# Interface chemistry of a minibinder against a death-on-curing family toxin

A histidine near the end of a helix, flanked by leucines, marked the site studied on the target, a Corynebacterium type II toxin-antitoxin system death-on-curing family toxin. The starting design was a helical minibinder of 91 residues. All structures and outcomes were computed predictions, untested by experiment.

Target sequence: MTVKVKAEQIIRINQHLDECVHAVTGPGELESAVNAAFQTMFGRDLNETLEEKAVALLYGVAKAHAFFDGNKRTAWFTFTVFLHLNGLRFTEQISGYQDDMVVDLVEDRVTEDDVIDWIHEQVRLGRVVGL

Starting binder sequence: MKELLQKLRNLIRSFFFRVRSYRKGKISKEDFRAYLDIYSDTGRDLLDEYREEVKKNPDDPNRKLRRQFARLIRAFFRIAKRFEKKLKKDD

Predicted starting complex, target first:
Amino acid sequence: MTVKVKAEQIIRINQHLDECVHAVTGPGELESAVNAAFQTMFGRDLNETLEEKAVALLYGVAKAHAFFDGNKRTAWFTFTVFLHLNGLRFTEQISGYQDDMVVDLVEDRVTEDDVIDWIHEQVRLGRVVGL
Amino acid sequence: MKELLQKLRNLIRSFFFRVRSYRKGKISKEDFRAYLDIYSDTGRDLLDEYREEVKKNPDDPNRKLRRQFARLIRAFFRIAKRFEKKLKKDD
């Protein structure tokens, strides 16, 4: 049973970002991205694991271009909140926005599976822990 | 009821992680406001879920877990409100 992050909450995240013009330009695209991350078919989640859901949110929010500014930072913030609410906590060894990874994901230089692998590696190294 | 209590525990742990980050200067005041807003909203959603469960199962064998949830969610909102007041003062 998963605690979800809603499109309206993601909009509020963007509204709090420093040095950012706070305008929603694609609310429908944002809603679609959120719905896709939690999509079910035949009563089963299409993104089966927590990591799959988290990375689908990261990718979807970053690529939706729903905001005038701060799309990648908003996506990263959403990603980390979702993981924490569902029991995967970043330790102090991972702090701050992972800008290069998010840019690479948005520009299709890495895949969603690559980011999932990154999460699993951080768990192995003790940089991300179960709650 | 066990799942709902686990969700609340995750919320509280995540909230205190962000409080710690803010106190260490690792996240900005505005970032912390964003976390506070989402965690408060999530807390209200969990409270609504709790109320629906109580309504569906009025003769509850899980009375201890319900009391524990109620105590923790009240404490969470009290602390969250304290931070909201602090952040307004610093404006």

Each trial edited the best binder so far, called the reference, and was compared with it. Edits were carried forward only where stated.

## Along binder helices 1 and 2

In trial 1, the E49I variant showed greatly reduced predicted binding. Binder Glu49, in helix 2, had no stable partner on the target, and isoleucine only grazed target Met1, whose backbone gained a hydrogen bond from binder Lys7. These contacts did not explain the loss.

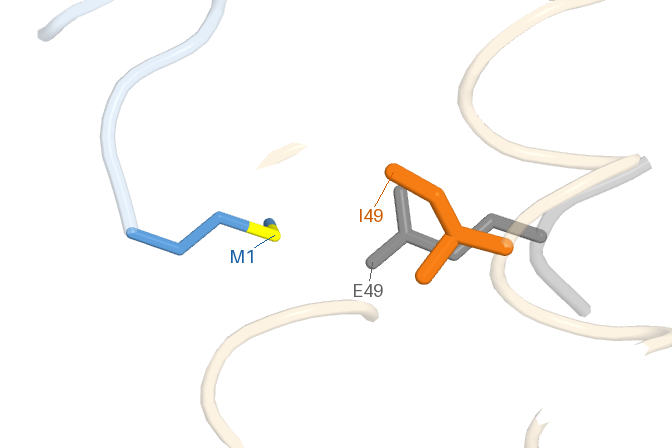
E49I beside target Met1, with the old side chain in gray, the new one in orange and the target in blue. Dashes in these pictures mark polar contacts in a single prediction; the description keeps to bonds found in a majority of the models.

Trial 2, combining F17Q, K24H and R33Y, amounted to a large loss for modelled binding. Binder Phe17 had rested against target His84, binder Lys24 had formed a salt bridge with target Glu92, and binder Arg33 had brushed target His16. The variant could not be placed reliably, and no single edit could be blamed.

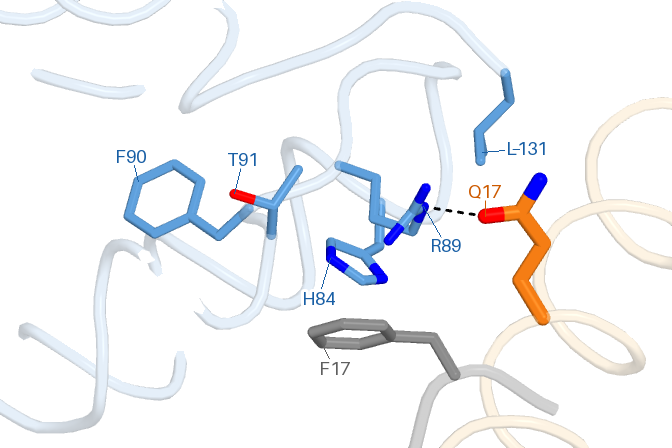
F17Q near target His84, Arg89, Phe90 and Thr91.

The predicted binding call for S14H, trial 3, was a large loss. Binder Ser14, in helix 1, had sat against target His84 and hydrogen-bonded to it, whereas the variant had no dependable binding arrangement. An imidazole ring may have been too bulky for so close an approach.

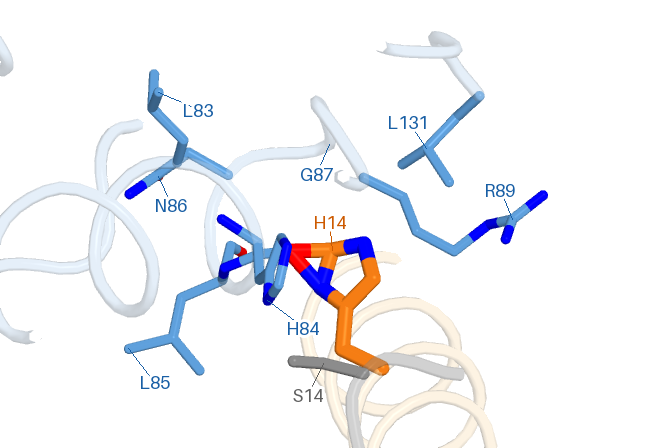
S14H near target His84, Leu85, Gly87 and Leu131.

In trial 4, the E30S variant showed improved predicted binding and became the reference. Binder Glu30, in helix 2, had lain against target Asp18, and serine hydrogen-bonded to it instead. Binder Phe17 also gained contact with target Thr91. A small, neutral side chain plausibly suited this acidic loop better than a second carboxylate.

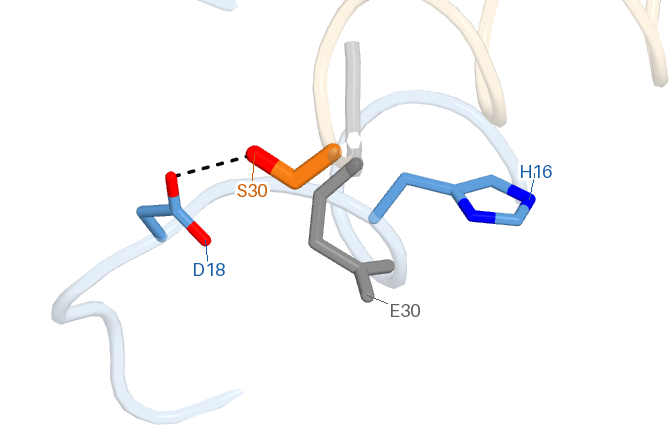
E30S beside target His16 and Asp18.

Trial 5, N10H, represented a gain for modelled binding and was carried forward. Binder Asn10, in helix 1, had contacted target Leu131, while histidine lay against target Leu85, Asn86 and Gly87. The ring may have better covered the turn at the end of this target helix.

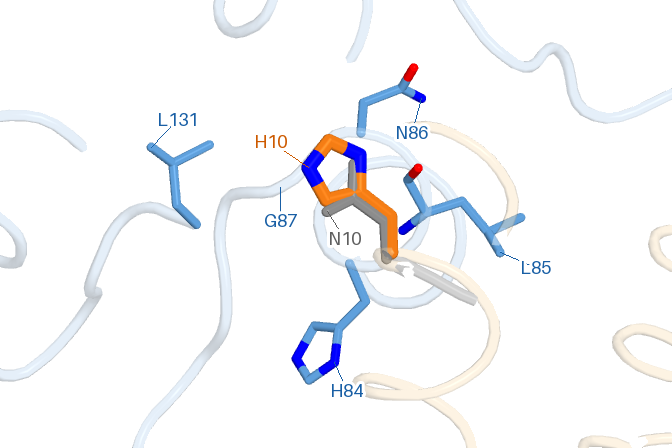
N10H near target Leu85, Asn86, Gly87 and Leu131.

For E3Q, R13P and I38L, trial 6, the predicted binding call was a large loss. Binder Glu3 had contacted target Met1, binder Arg13 had skimmed target Arg89 and Leu131, and binder Ile38 had rested on target Gln9 and Ile13. No reliable complex emerged. Proline, lacking a backbone amide hydrogen, could have disrupted helix 1, although its effect was not isolated.

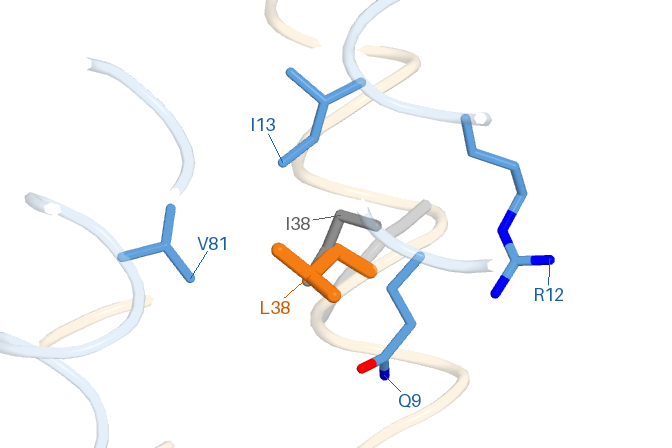
I38L near target Gln9, Arg12, Ile13 and Val81.

In trial 7, the D48A variant showed essentially unchanged predicted binding. Neither aspartate nor alanine at this helix 2 position engaged the target consistently, as expected of a side chain outside the interface.

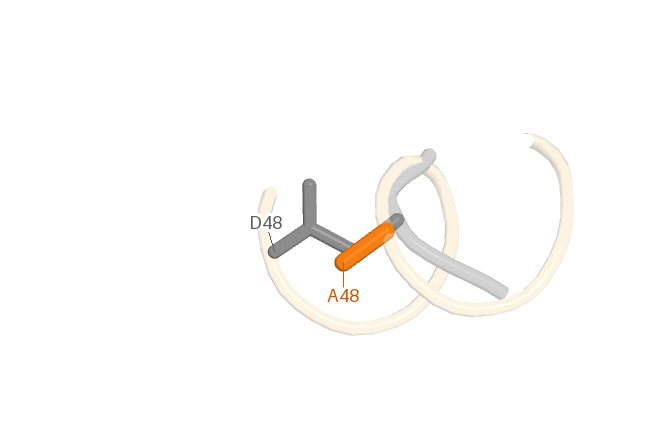
D48A, with no target residue close enough to be drawn.

## The target's helical face

Trial 8, Y35F, amounted to a large loss for modelled binding. Both binder Tyr35 and its replacement lay against target Phe77 and Val81, a hydrophobic patch facing helix 2. Only the hydroxyl was removed, and the unchanged contacts left the result unexplained.

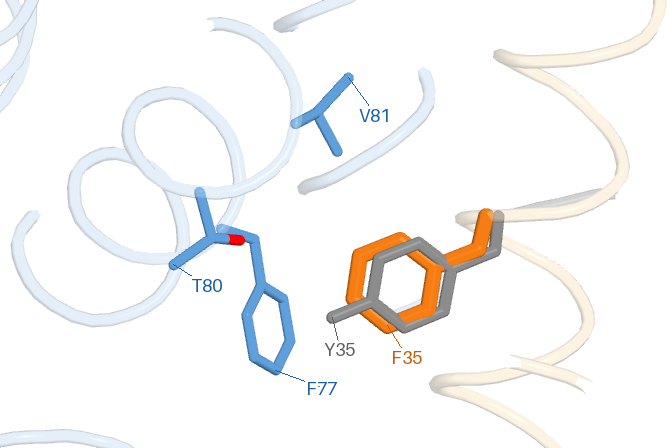
Y35F beside target Phe77, Thr80 and Val81.

The predicted binding call for S14N, R18V and D41Y, trial 9, was a large loss. Binder Asn14 hydrogen-bonded to the backbone of target His84 and Leu85, replacing serine's bond to the histidine side chain. Binder Val18 lost arginine's hydrogen bond to target Thr80 and most of its contact with target His84. Binder Tyr41 lay against target Glu8, Gln9 and Arg12, giving up aspartate's salt bridges to target Lys6 and Arg12 and its hydrogen bond to Gln9. The lost charge pairing may have outweighed new hydrogen bonds elsewhere, but the edits were not separated.

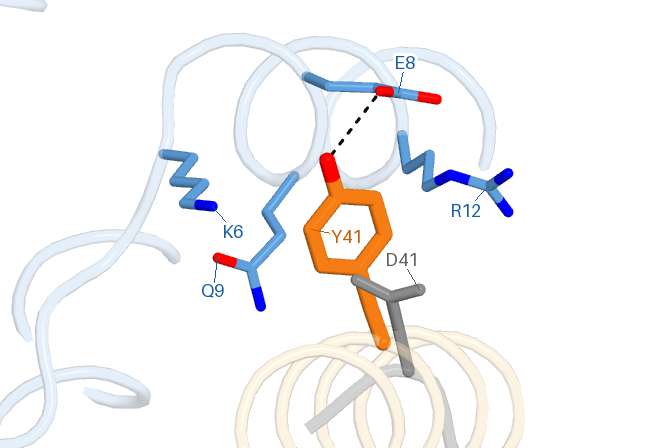
D41Y among target Lys6, Glu8, Gln9 and Arg12.

In trial 10, the variant carrying A34S, Y35R and I38L showed greatly reduced predicted binding. Binder Ala34, Tyr35 and Ile38 had together covered target Gln9, Ile13, His16, Phe77 and Val81, and the variant's placement was uncertain. Directing a hydroxyl and a charge at this largely hydrophobic surface was one possible cause.

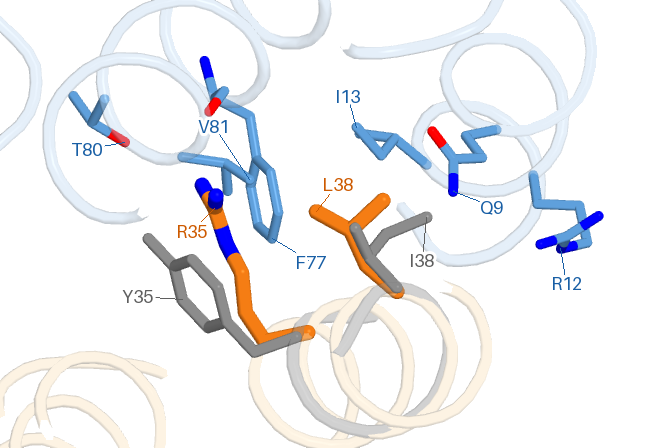
I38L and Y35R, laid onto the earlier design's pose, near target Ile13, Phe77 and Val81.

Trial 11, combining S14H, R18L and D37L, represented a large loss for modelled binding. Binder His14 bonded to the backbone of target His84 and Leu85 rather than the histidine side chain. Binder Leu18 still met target His84 but lacked arginine's bond to target Thr80. Binder Leu37 stayed against target His16 without aspartate's hydrogen bond to it or salt bridge to target Arg12. Nonpolar contact apparently substituted poorly for these pairings, though S14H had already been costly alone.

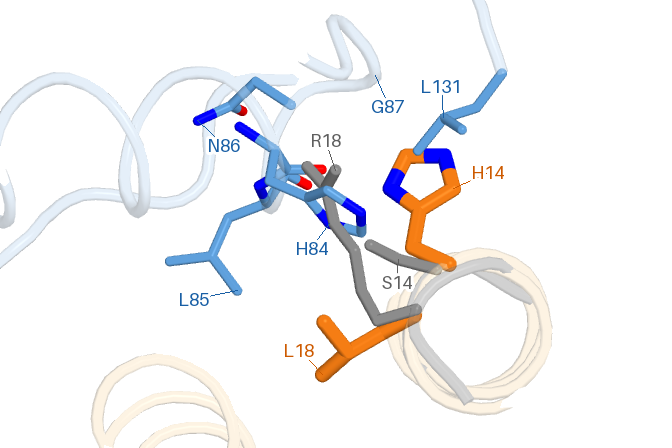
S14H and R18L near target His84, Leu85 and Leu131, with the old binder laid onto the new pose.

For Y39F, trial 12, the predicted binding call was a loss. Either ring at this helix 2 position contacted target Leu85. Binder His10 lost contact with target Gly87 while other contacts formed, including a hydrogen bond from binder Arg18 to target His84, so no clear cause emerged.

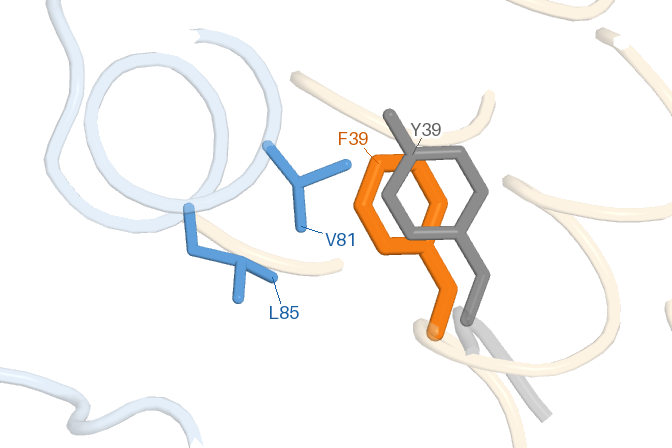
Y39F beside target Val81 and Leu85.

In trial 13, the D37G variant showed greatly reduced predicted binding. Binder Asp37 had paired with target Arg12 and His16, whereas glycine offered only a backbone hydrogen bond to the histidine. Binder Asp41 also lost its bond to target Gln9. As with leucine, the missing carboxylate probably mattered, and glycine may additionally have loosened helix 2.

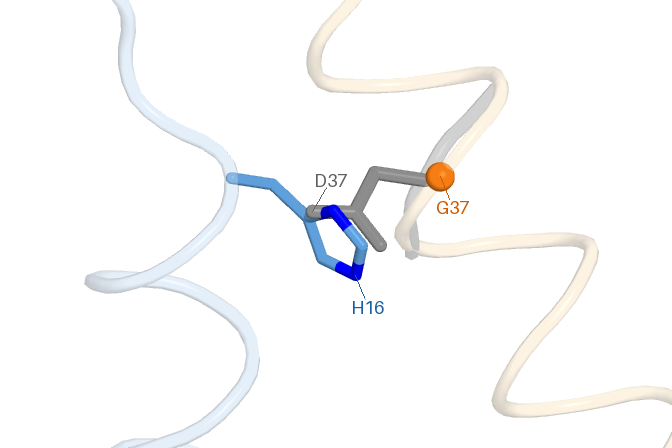
D37G beside target His16, with the old binder laid onto the new pose.

Trial 14, Y35W, amounted to a loss for modelled binding. Tryptophan kept the binder tyrosine's contacts with target Phe77 and Val81 and also reached target Thr80 and His84. The wider coverage brought no benefit, perhaps because the larger indole fitted the patch less comfortably.

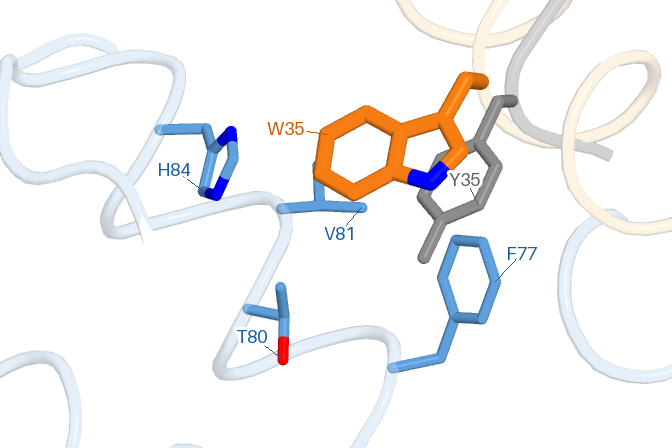
Y35W against target Phe77, Thr80, Val81 and His84.

## The target's flanking loops

The predicted binding call for S30R, trial 15, was a large loss. Binder Ser30 had hydrogen-bonded to target Asp18, while arginine formed a salt bridge with it and bonded to the backbone of target His16. These seemingly favorable contacts did not explain the result. Since glutamate also fared worse than serine, small size may have mattered more than charge.

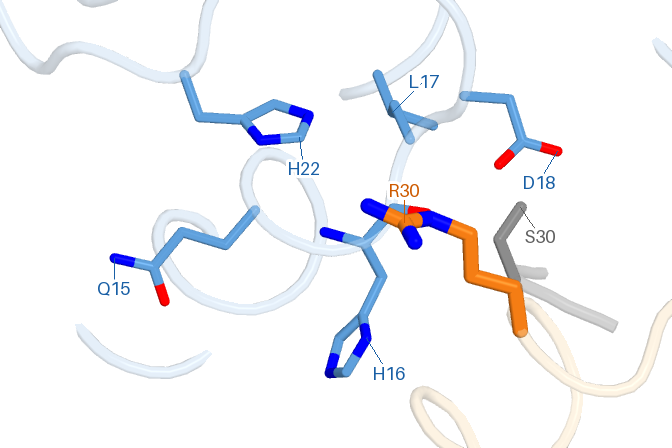
S30R near target His16, Asp18 and His22.

In trial 16, the F17Y variant showed about the same predicted binding as the reference. Binder Phe17 had contacted target His84, Phe90 and Thr91, whereas tyrosine met target His84 and Arg89. Binder Lys26 also gained a salt bridge to target Glu92. This edge of the site appeared to accept either aromatic ring.

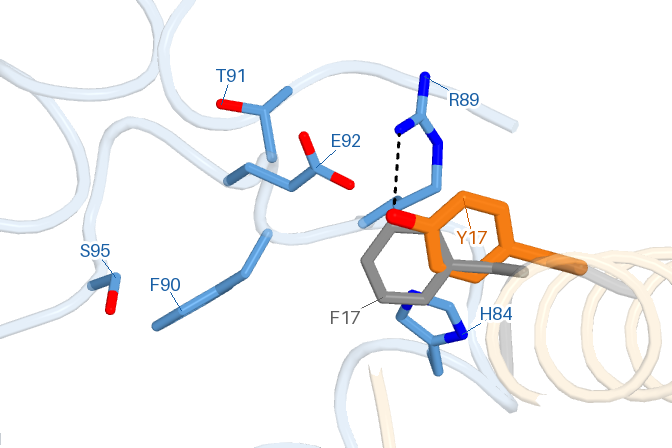
F17Y near target His84, Arg89, Phe90 and Thr91.

Trial 17, K7W, represented a loss for modelled binding. Binder Lys7 had lain along target Met1 and Val3, and tryptophan added target Thr2. A flexible, charged side chain may have suited the target's N-terminus better than a rigid ring.

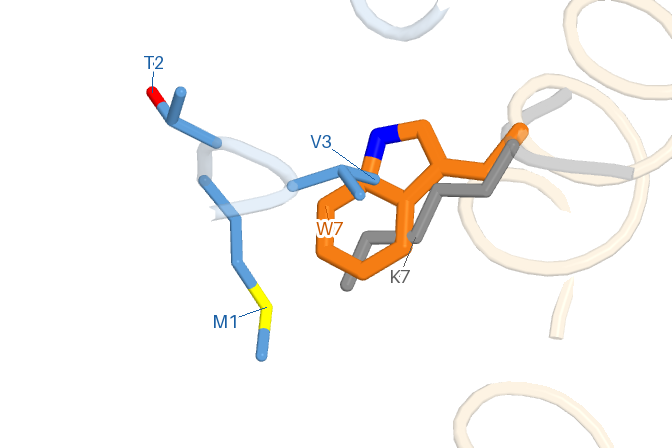
K7W beside target Met1, Thr2 and Val3.

## The hydrophobic patch and its surroundings

For D31N, Y35F and Y39F, trial 18, the predicted binding call was a gain, and the variant became the reference. Binder Asn31 kept aspartate's contact with target Phe77, binder Phe35 shifted from target Phe77 and Val81 to Val81 and His84, and binder Phe39 retained only slight contact with target Leu85. Binder Ser14 switched its hydrogen bond to the backbone of target His84 and, like binder Arg13, settled against target Arg89. Binder Phe17 left target His84, and binder Ser30 lost its bond to target Asp18.

Both phenylalanine edits had been predicted losses alone, so their effects depended on context. Removing a charge beside target Phe77 may have allowed the interface to settle differently, but D31N was never tried by itself.

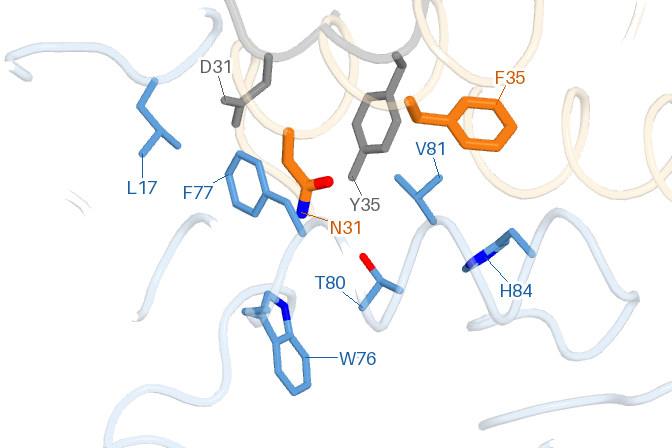
Y35F and D31N near target Phe77, Thr80, Val81 and His84.

In trial 19, the variant carrying R13H, K26R and I38L showed greatly reduced predicted binding. Binder Arg13 had lain against target Arg89 despite their like charges. Binder Lys26, in a loop, had contacted target Glu92 and shared a backbone hydrogen bond with target Gly96, and binder Ile38 had covered target Gln9, Ile13 and Val81. As in every trial containing I38L, the binder could not be positioned reliably. This suggested a need for isoleucine's branching, although other edits always accompanied it.

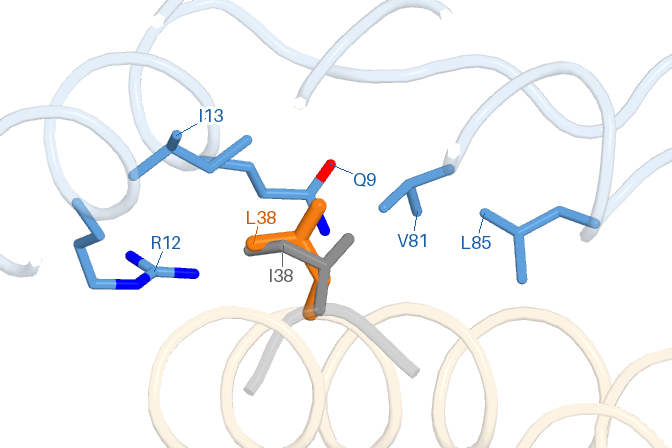
I38L near target Gln9, Ile13, Val81 and Leu85.

## The interface as a whole

The best design came from trial 18. It carried N10H, E30S, D31N, Y35F and Y39F, had a confidently modelled interface, and was predicted to bind far better than the start.

Final binder sequence: MKELLQKLRHLIRSFFFRVRSYRKGKISKSNFRAFLDIFSDTGRDLLDEYREEVKKNPDDPNRKLRRQFARLIRAFFRIAKRFEKKLKKDD

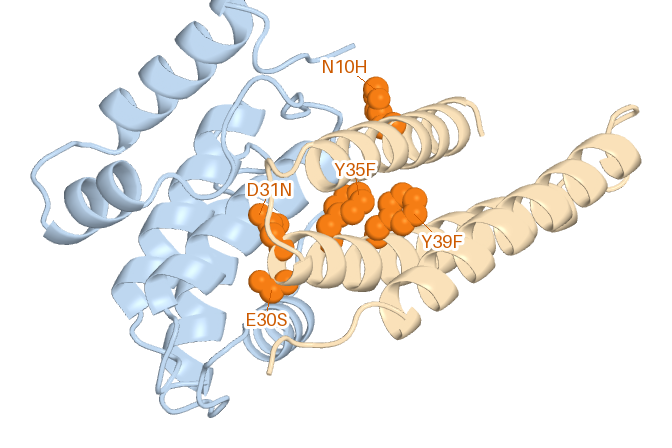
The final complex, with the target in pale blue, the binder in pale orange and side chains that differ from the start as orange spheres.

On binder helix 2, the predictions favored nonpolar Ala34, Phe35 and Ile38 over target Ile13, Val81 and their neighbors, bordered by acidic Asp37, Asp41 and Asp45 facing target Arg12 and Lys6. They also favored a small serine at binder position 30, and neutral Asn31 together with phenylalanines at positions 35 and 39. On helix 1, the favored arrangement placed small Ser14 and hydrogen-bonding Arg18 against target His84, with His10 and an aromatic ring at position 17 along the adjoining target loop. Flexible binder Lys7 met the target's N-terminus, and basic binder Arg20, Lys24 and Lys26 surrounded target Glu92.

The predictions argued against added bulk at binder positions 7, 14, 30 and 35, removal of the Asp37 carboxylate, and either tyrosine-to-phenylalanine edit alone. Less certainly, because the evidence came from combined edits, they disfavored proline within helix 1, leucine at position 38, arginine at position 35 and loss of the charges at positions 18 and 41.